User: What surface does this antibody Fv cover on its target, the fructose PTS transporter subunit IIA from Bacilli?

Target: MLEAQNILLGLHADSQERVIRAVVQRASEIGKINDVEKTIQAVLDREQESTTGFGKGVAIPHGKTDGVKEPVLMFAKLASAVEWKSLDDQPVDMLFMILVPDTAQSEHLQILAKLARRLMHQDFVDHLRDANSAESITSYIQEQLA

Starting Fv: VH: QVQLQESGPGLVKPSETLSLTCTVSGFSVSFYGLHWVRQAPGKGLEWLGVIIIDDITDYNTPFTSRLTISVDTSKNQFSLKLSSVTAADTAVYYCARLLSSGGLHWGQGTLVTVSS VL: EIVLTQSPDFQSVTPKEKVTITCRASQSVSSRLHWYQQKPDQSPKLLIKHATTLQSGIPSRFSGSGSGTDFTLTINSLEAEDAATYYCQQSYSTPFTFGQGTKLEIK

Folding the sequences together gives this model.
């Protein structure tokens, strides 16, 4: 599910919406999205229900919509931290985006749970923050979410 | 100010389900999950689990088959259910909120006694 | 799971003396180590957060030090109200774990 092309390093965007748009656009470029604007809106709508700003500078924006063709996990490290309305008042500089079709099967619905549980472990967050290549990040996430 | 208050029956019979509620004020339940911790009389502290975003839970290994943590956002309340209780589950039960530093802010606690 | 081992388990101390309590983690927890005071029939009260930072409202006679695996809580010039049980706790990874506790009594 996660390959090097799913990794954005040094992403420059100055708002939550622009971050979300950039990541969804990349998911479209790798062939996972049917409707970019519908998908962006689904992620923004989910964020309005409650923040996905996990804390520790990490967010997990996600959406379920028929605008998504295939389940996809994206990972991004931002060039500069962006406001996300986290409970700990820290801006976000690192995120996972999870996009699924509205007909997604149970095996694809588990990724958010595995990820949220792994983010409770500081070594996971620290490793990702220190990592500098898409290949090493991909390998690490695949190992940790297996 | 952030406040956490546990409530529920103080006495539960063996084999039944222990059920507690944590009512929170002074912060939004939609950002962080709530932790549950217990302390048997005269003993140390034992972390039970947490509920985090989108009702995802992470339970301490001994409790995975018996523990359910849930949230009711309309009531600003968290719930704990522990099934098939025995005398070993007699404890003071605390709800607690994780602070940005990683430390916990605790409720007052409530004693639950498991006895016939 | 990360095991936290406190030392000593128990100490009887004269007022005005310096008290040192240690907490050793079975693996590095970086600075994600916190100290709590618990008086009888009360909930734990946060004293020191993130290994060294004094929680607001806590007297300056309390201090914390250490990182990685070895941590220390120090009480300078102990007061009678400091009789309590003290716990360390790591938030480095779930399950969160606590030390077994150190009970301080005042002579």
């Amino acid at each position: 599910m996660l390959e090097a092309q799913n990794i954005l390093l040094g992403l420059h965007a100055d708002s939550q919406e622009r971050v979300i748009r950039a990541v969804v656009q990349r998911a479209s470029e790798i062939g996972k999205i049917n409707d970019v604007e519908k998908t962006i809106q689904a992620v923004l709508d989910r964020e309005q229900e409650s923040t996905t700003g996990f804390g520790k500078g990490v967010a997990i924006p996600h959406g379920k919509t028929d605008g998504v063709k295939e389940p996809v996990l994206m990972f991004a490290k931002l060039a500069s931290a962006v406001e996300w309305k986290s409970l700990d008042d820290q801006p976000v500089d690192m995120l996972f985006m999870i996009l699924v079709p509205d007909t997604a099967q149970s095996e694809h619905l588990q990724i958010l749970a595995k990820l949220a549980r792994r983010l409770m472990h500081q070594d996971f967050v620290d490793h990702l923050r220190d990592a500098n290549s898409a290949e090493s990040i991909t390998s690490y996430i695949q190992e940790q979410l297996a | 100010q952030v406040q956490l208050q546990e409530s529920g029956p103080g006495l539960v019979k063996p084999s039944e389900t222990l059920s507690l509620t944590c009512t929170v004020s002074g912060f939004s339940v939609s950002f962080y999950g709530l932790h549950w911790v217990r302390q048997a009389p005269g003993k140390g502290l034992e972390w039970l689990g947490v509920i985090i975003i989108d009702d995802i839970t992470d339970y301490n290994t001994p409790f995975t088959s018996r523990l359910t943590i849930s949230v009711d956002t309309s009531k600003n309340q968290f719930s704990l259910k522990l099934s098939s209780v025995t005398a070993a589950d007699t404890a003071v039960y605390y709800c607690a909120r994780l602070l940005s530093s990683g430390g916990l802010h605790w409720g007052q606690g409530t004693l639950v006694t498991v006895s016939s | 799971e990360i095991v936290l081992t406190q030392s000593p388990d128990f100490q009887s101390v004269t007022p005005k003396e310096k008290v040192t309590i240690t907490c050793r983690a079975s693996q590095s927890v970086s600075s994600r180590l916190h100290w709590y005071q618990q008086k009888p029939d009360q909930s734990p009260k946060l004293l020191i957060k993130h290994a060294t930072t004094l929680q607001s409202g806590i007297p300056s006679r309390f201090s914390g030090s250490g990182s990685g695996t070895d941590f220390t809580l120090t009480i300078n010039s102990l007061e009678a109200e400091d009789a309590a049980t003290y716990y360390c706790q790591q938030s480095y990874s779930t399950p969160f774990t606590f030390g077994q506790g150190t009970k301080l009594e005042i002579k």

Expert: It covers a helical stretch from Leu112 to Gln122, loops bearing Phe54 and Leu87, and nearby Arg46 and His62. H: and L: mark the antibody's heavy and light chains, each numbered sequentially, and target residues have no prefix. All structures and effects on binding here are computed, with nothing measured at the bench.

User: With the starting Fv as the template, what comes of H:serine 30 to glutamate, H:isoleucine 56 to leucine and L:serine 93 to alanine?

Expert: Predicted affinity is far lower. In the template, H:Ile56 lies against Leu112, Ala113, Ala116 and Arg117, L:Ser93 meets His121, and H:Ser30 grazes Ser50 and Thr51. The variant cannot be placed reliably, so contacts do not explain the drop.

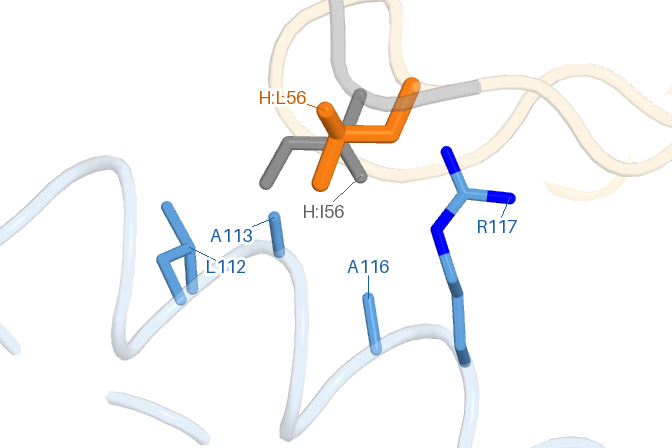
H:isoleucine 56 to leucine beside Leu112, Ala113, Ala116 and Arg117, with the old side chain gray, the new one orange and target residues blue. The close-ups each come from a single predicted structure, whose polar contacts are dashed; the text goes by what most predictions agree on, which may be fewer bonds.

User: What about H:phenylalanine 31 to tyrosine with H:serine 100 to tyrosine?

Expert: The pair is expected to hurt badly. H:Phe31 rests on Thr51 and Leu87, and H:Ser100 on Asp88. Larger side chains might crowd these loops, but the variant's position is too uncertain to tell.

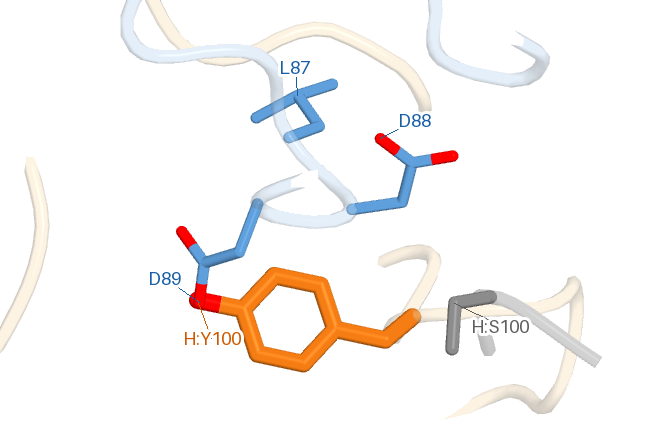
H:serine 100 to tyrosine near Leu87, Asp88 and Asp89.

User: And H:glycine 33 to histidine with L:arginine 32 to tyrosine?

Expert: This variant ranks far higher and becomes the template. H:Gly33 has no lasting contact, whereas H:His33 sits against Phe54 and Leu87. L:Tyr32 touches and hydrogen-bonds to Gln122, as the arginine does. A ring filling space beside two hydrophobic residues is a plausible reason, though the round isolates neither swap.

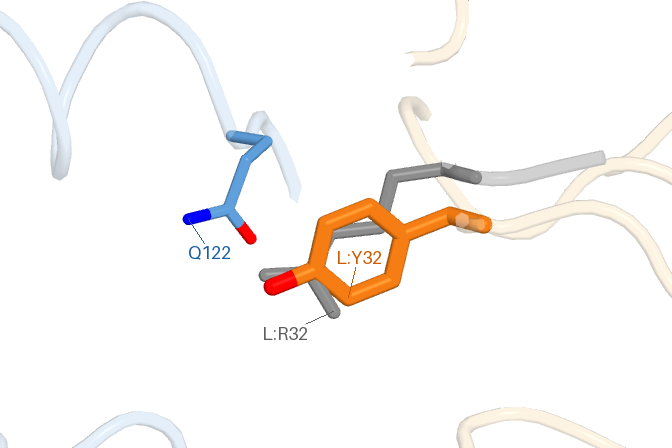
L:arginine 32 to tyrosine beside Gln122.

User: How do H:serine 30 to tyrosine and L:threonine 94 to tyrosine fare?

Expert: They are predicted to be strongly deleterious. H:Ser30 only brushes Ser50, but L:Thr94 fits against Met120 and hydrogen-bonds to His121. A ring may be too big there, although no dependable structure emerges to show it.

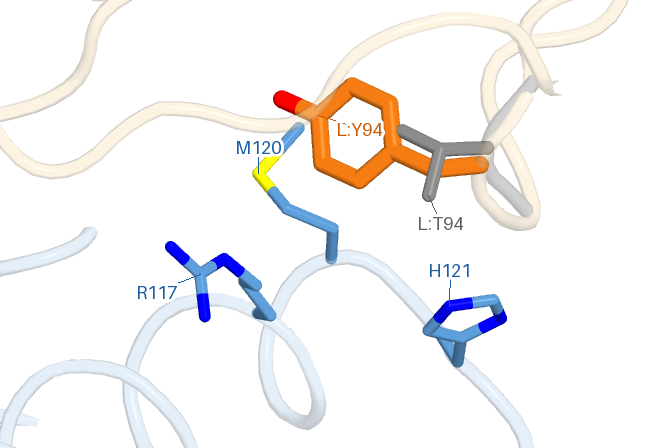
L:threonine 94 to tyrosine, overlaid on the template's pose, near Arg117, Met120 and His121.

User: What happens with H:aspartate 54 to lysine and L:threonine 94 to valine?

Expert: The Fv is predicted to bind much more weakly. H:Asp54 forms a salt bridge with Arg46, hydrogen-bonds to His62 and touches Leu112. Lysine instead puts a positive charge near Arg46, which probably repels it. L:Val94 touches Met120 and His121 but lacks the hydroxyl for a hydrogen bond. Elsewhere, H:Asp58 leaves Arg117, and L:Ser93 loses the hydrogen bond it makes to His121 in this template.

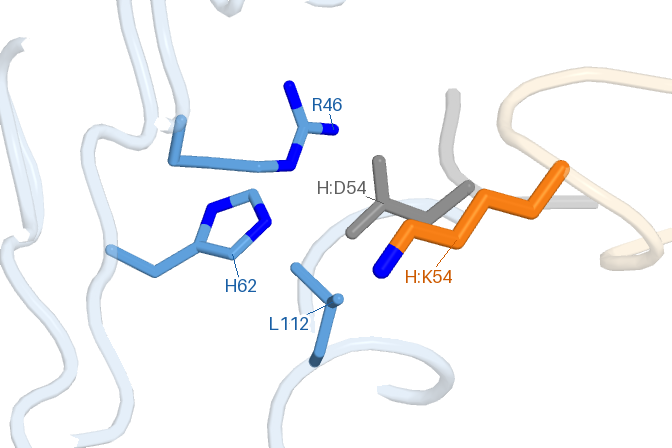
H:aspartate 54 to lysine among Arg46, His62 and Leu112.

User: What of H:phenylalanine 31 to isoleucine and H:histidine 33 to asparagine?

Expert: That variant ranks lower. H:Ile31 meets Leu87 in place of Ser50 and Thr51, while H:Asn33 only skims Phe54, Leu87 and Met120, suggesting that it fills the space less well than histidine. H:Ile52 gains contact with Arg117 as H:Ile56 loses it, and H:Asp54 parts from Leu112.

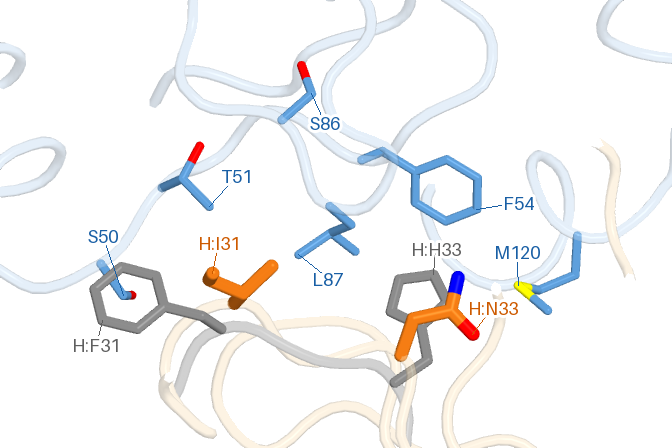
H:histidine 33 to asparagine and H:phenylalanine 31 to isoleucine near Ser50, Thr51, Phe54 and Leu87.

User: Suppose a round combines H:serine 30 to isoleucine, H:serine 100 to aspartate and L:threonine 94 to phenylalanine?

Expert: Predicted affinity is much lower, and the binding geometry is unclear. Aspartate could repel Asp88, which H:Ser100 touches, and phenylalanine cannot keep threonine's hydrogen bond to His121, but either cause is conjecture.

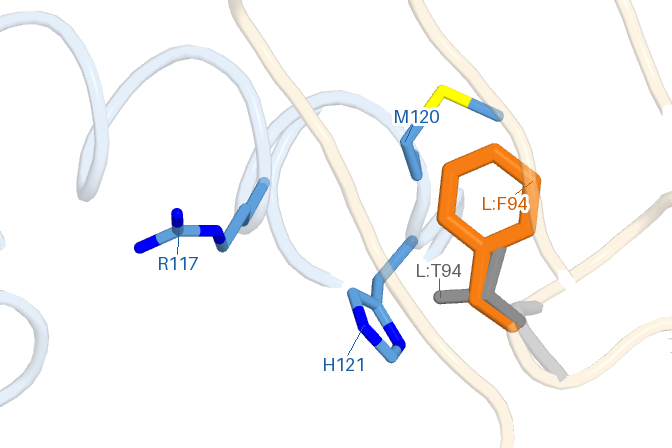
L:threonine 94 to phenylalanine, overlaid on the template's pose, near Arg117, Met120 and His121.

User: And H:phenylalanine 31 to aspartate with L:serine 93 to tyrosine?

Expert: These are expected to hurt. H:Asp31 trades contact with Ser50 and Thr51 for a salt bridge to Lys85, L:Tyr93 lies on His121 and Asp123, and H:Ile53 reaches Leu87. These gains may not repay the lost aromatic contact and the lost hydrogen bond from L:Ser93 to His121.

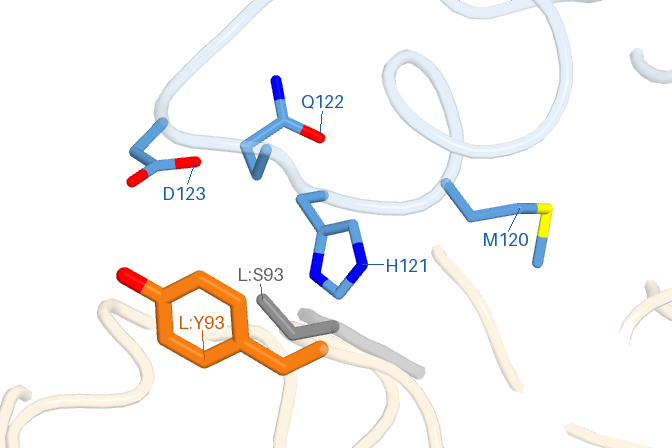
L:serine 93 to tyrosine beside Met120, His121, Gln122 and Asp123.

User: How about L:serine 93 to histidine and L:threonine 94 to tryptophan?

Expert: The result ranks far lower. Two small residues that hydrogen-bond to His121 give way to rings. Crowding is plausible, but there is no trustworthy pose to inspect.

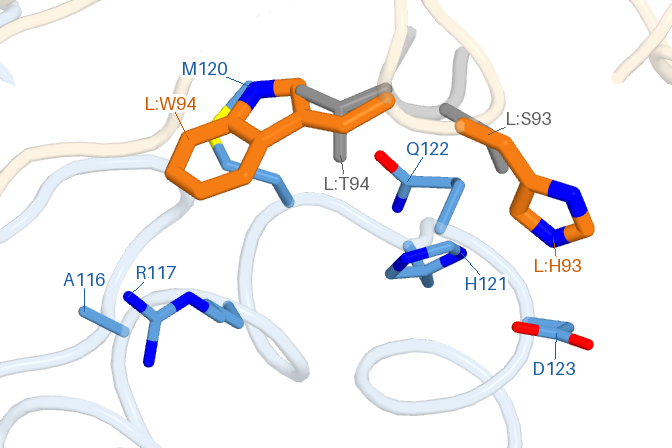
L:serine 93 to histidine and L:threonine 94 to tryptophan around Met120, His121 and Gln122.

User: What follows from H:serine 30 to aspartate, H:isoleucine 53 to leucine and H:aspartate 54 to isoleucine?

Expert: Together they are predicted to be very deleterious. H:Ile54 holds none of aspartate's contacts with Arg46, His62 and Leu112, a likely cost. H:Leu53 meets Thr52 instead of Ile60, H:Ile56 leaves Arg117, and L:Ser93 loses its bond to His121. Closer contact of H:Asp30 with Ser50, and of L:Tyr92 with Asp123, apparently cannot compensate.

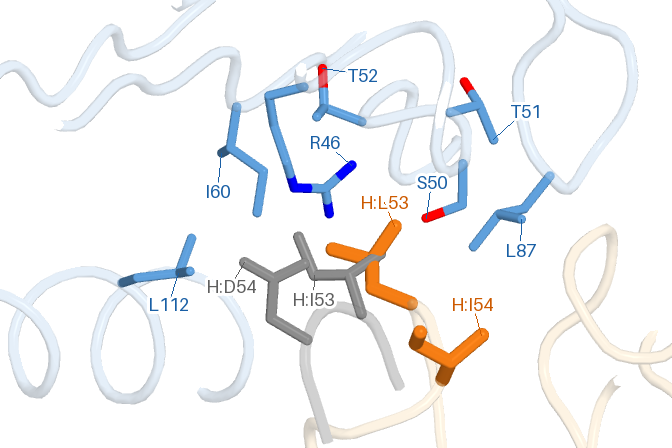
H:isoleucine 53 to leucine and H:aspartate 54 to isoleucine near Arg46, Thr52, Ile60 and Leu112.

User: What about H:serine 30 to threonine, H:phenylalanine 31 to histidine and L:tyrosine 32 to asparagine?

Expert: The trio is expected to help, and it enters the template. H:His31 gives up phenylalanine's contacts with Ser50 and Thr51 and hydrogen-bonds to Asp89. H:Thr30 grazes Ser50, Thr51 and Leu87, while L:Asn32 loses the hydrogen bond to Gln122 and scarcely reaches it. A polar ring may suit the acidic loop, but no swap can be credited alone.

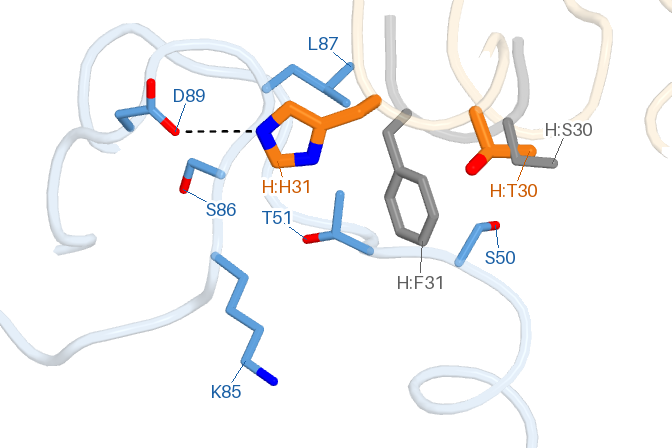
H:phenylalanine 31 to histidine and H:serine 30 to threonine near Ser50, Thr51, Leu87 and Asp89.

User: And H:tyrosine 32 to valine with H:aspartate 54 to glycine?

Expert: This Fv is predicted to bind far more weakly. H:Val32 brushes Leu87 just as the tyrosine does, but H:Gly54 has no side chain to offer Arg46, His62 or Leu112, which seems the likelier problem. L:Asn32 gains a hydrogen bond to Gln122, while L:Ser93 touches His121 without bonding to it.

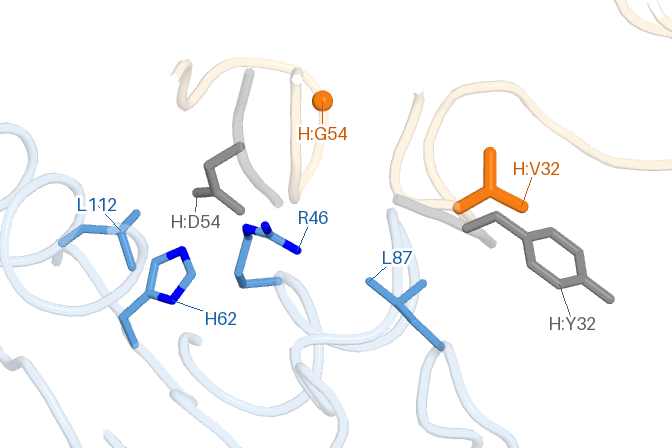
H:aspartate 54 to glycine and H:tyrosine 32 to valine with Arg46, His62, Leu87 and Leu112.

User: How do H:isoleucine 52 to leucine and L:asparagine 32 to tyrosine compare with the template?

Expert: Predicted affinity is higher, so both carry forward. H:Leu52 touches Phe54, Ala116 and Met120, as isoleucine does, and neighbouring H:Ile53 now reaches Phe54. L:Tyr32 restores firm contact with Gln122. A snugger fit at either site could account for the gain.

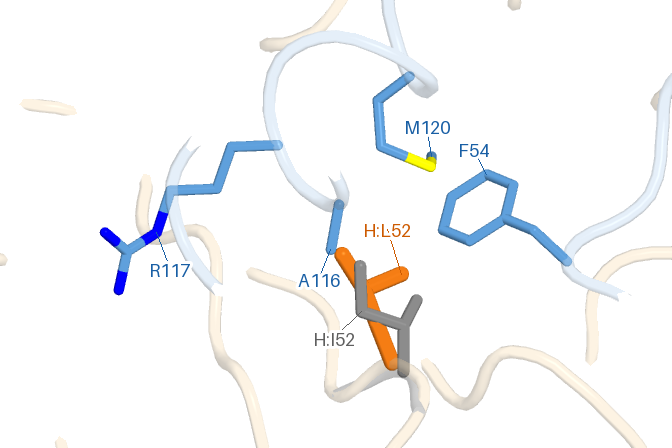
H:isoleucine 52 to leucine among Phe54, Ala116, Arg117 and Met120.

User: What of H:aspartate 54 to threonine and H:aspartate 58 to serine?

Expert: The variant ranks much lower. H:Thr54 touches Ile60 in place of Arg46, His62 and Leu112, and H:Ser58 hardly reaches Arg117, where the aspartate rests. H:Ile53 loses Ile60, H:Ile56 loses Leu112, and the L:Ser93 bond to His121 becomes a simple contact. Removing two negative charges near arginines probably contributes.

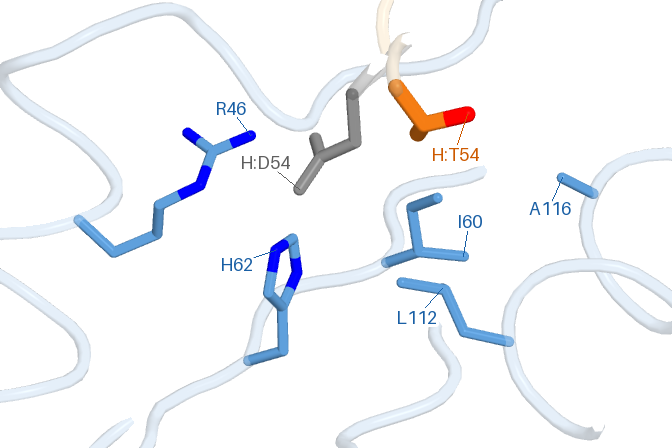
H:aspartate 54 to threonine near Arg46, Ile60, His62 and Leu112.

User: Which design ranks highest overall?

Expert: The current template, which ranks far above the start and differs from it by H:Thr30, H:His31, H:His33, H:Leu52 and L:Tyr32.

Its sequence: VH: QVQLQESGPGLVKPSETLSLTCTVSGFSVTHYHLHWVRQAPGKGLEWLGVILIDDITDYNTPFTSRLTISVDTSKNQFSLKLSSVTAADTAVYYCARLLSSGGLHWGQGTLVTVSS VL: EIVLTQSPDFQSVTPKEKVTITCRASQSVSSYLHWYQQKPDQSPKLLIKHATTLQSGIPSRFSGSGSGTDFTLTINSLEAEDAATYYCQQSYSTPFTFGQGTKLEIK

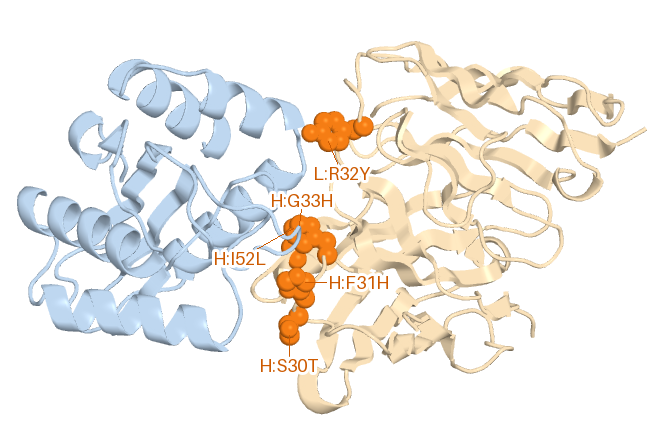
The whole complex, with the target pale blue, the Fv pale orange and side chains that differ from the start as orange spheres.

User: So what does this target want from a binder?

Expert: The predictions favor aspartate at H:54, paired with Arg46 and His62. Beside it they favor aliphatic side chains: H:Leu52 and H:Ile53 around Phe54, and H:Ile56 along the helix from Leu112 to Arg117. Histidines suit the loops, with H:His33 covering Phe54 and Leu87 and bonding to the Phe54 backbone, and H:His31 bonding to Asp89. On the light chain, small hydroxyl-bearing L:Ser93 and L:Thr94 hold His121, while aromatic L:Tyr32 and L:Tyr92 meet Gln122 and L:Phe96 meets Met120.

They disfavor replacing H:Asp54, putting rings at L:93 or L:94, and adding bulk or negative charge at H:100. Every round combines swaps, so these preferences are inferred from patterns across variants.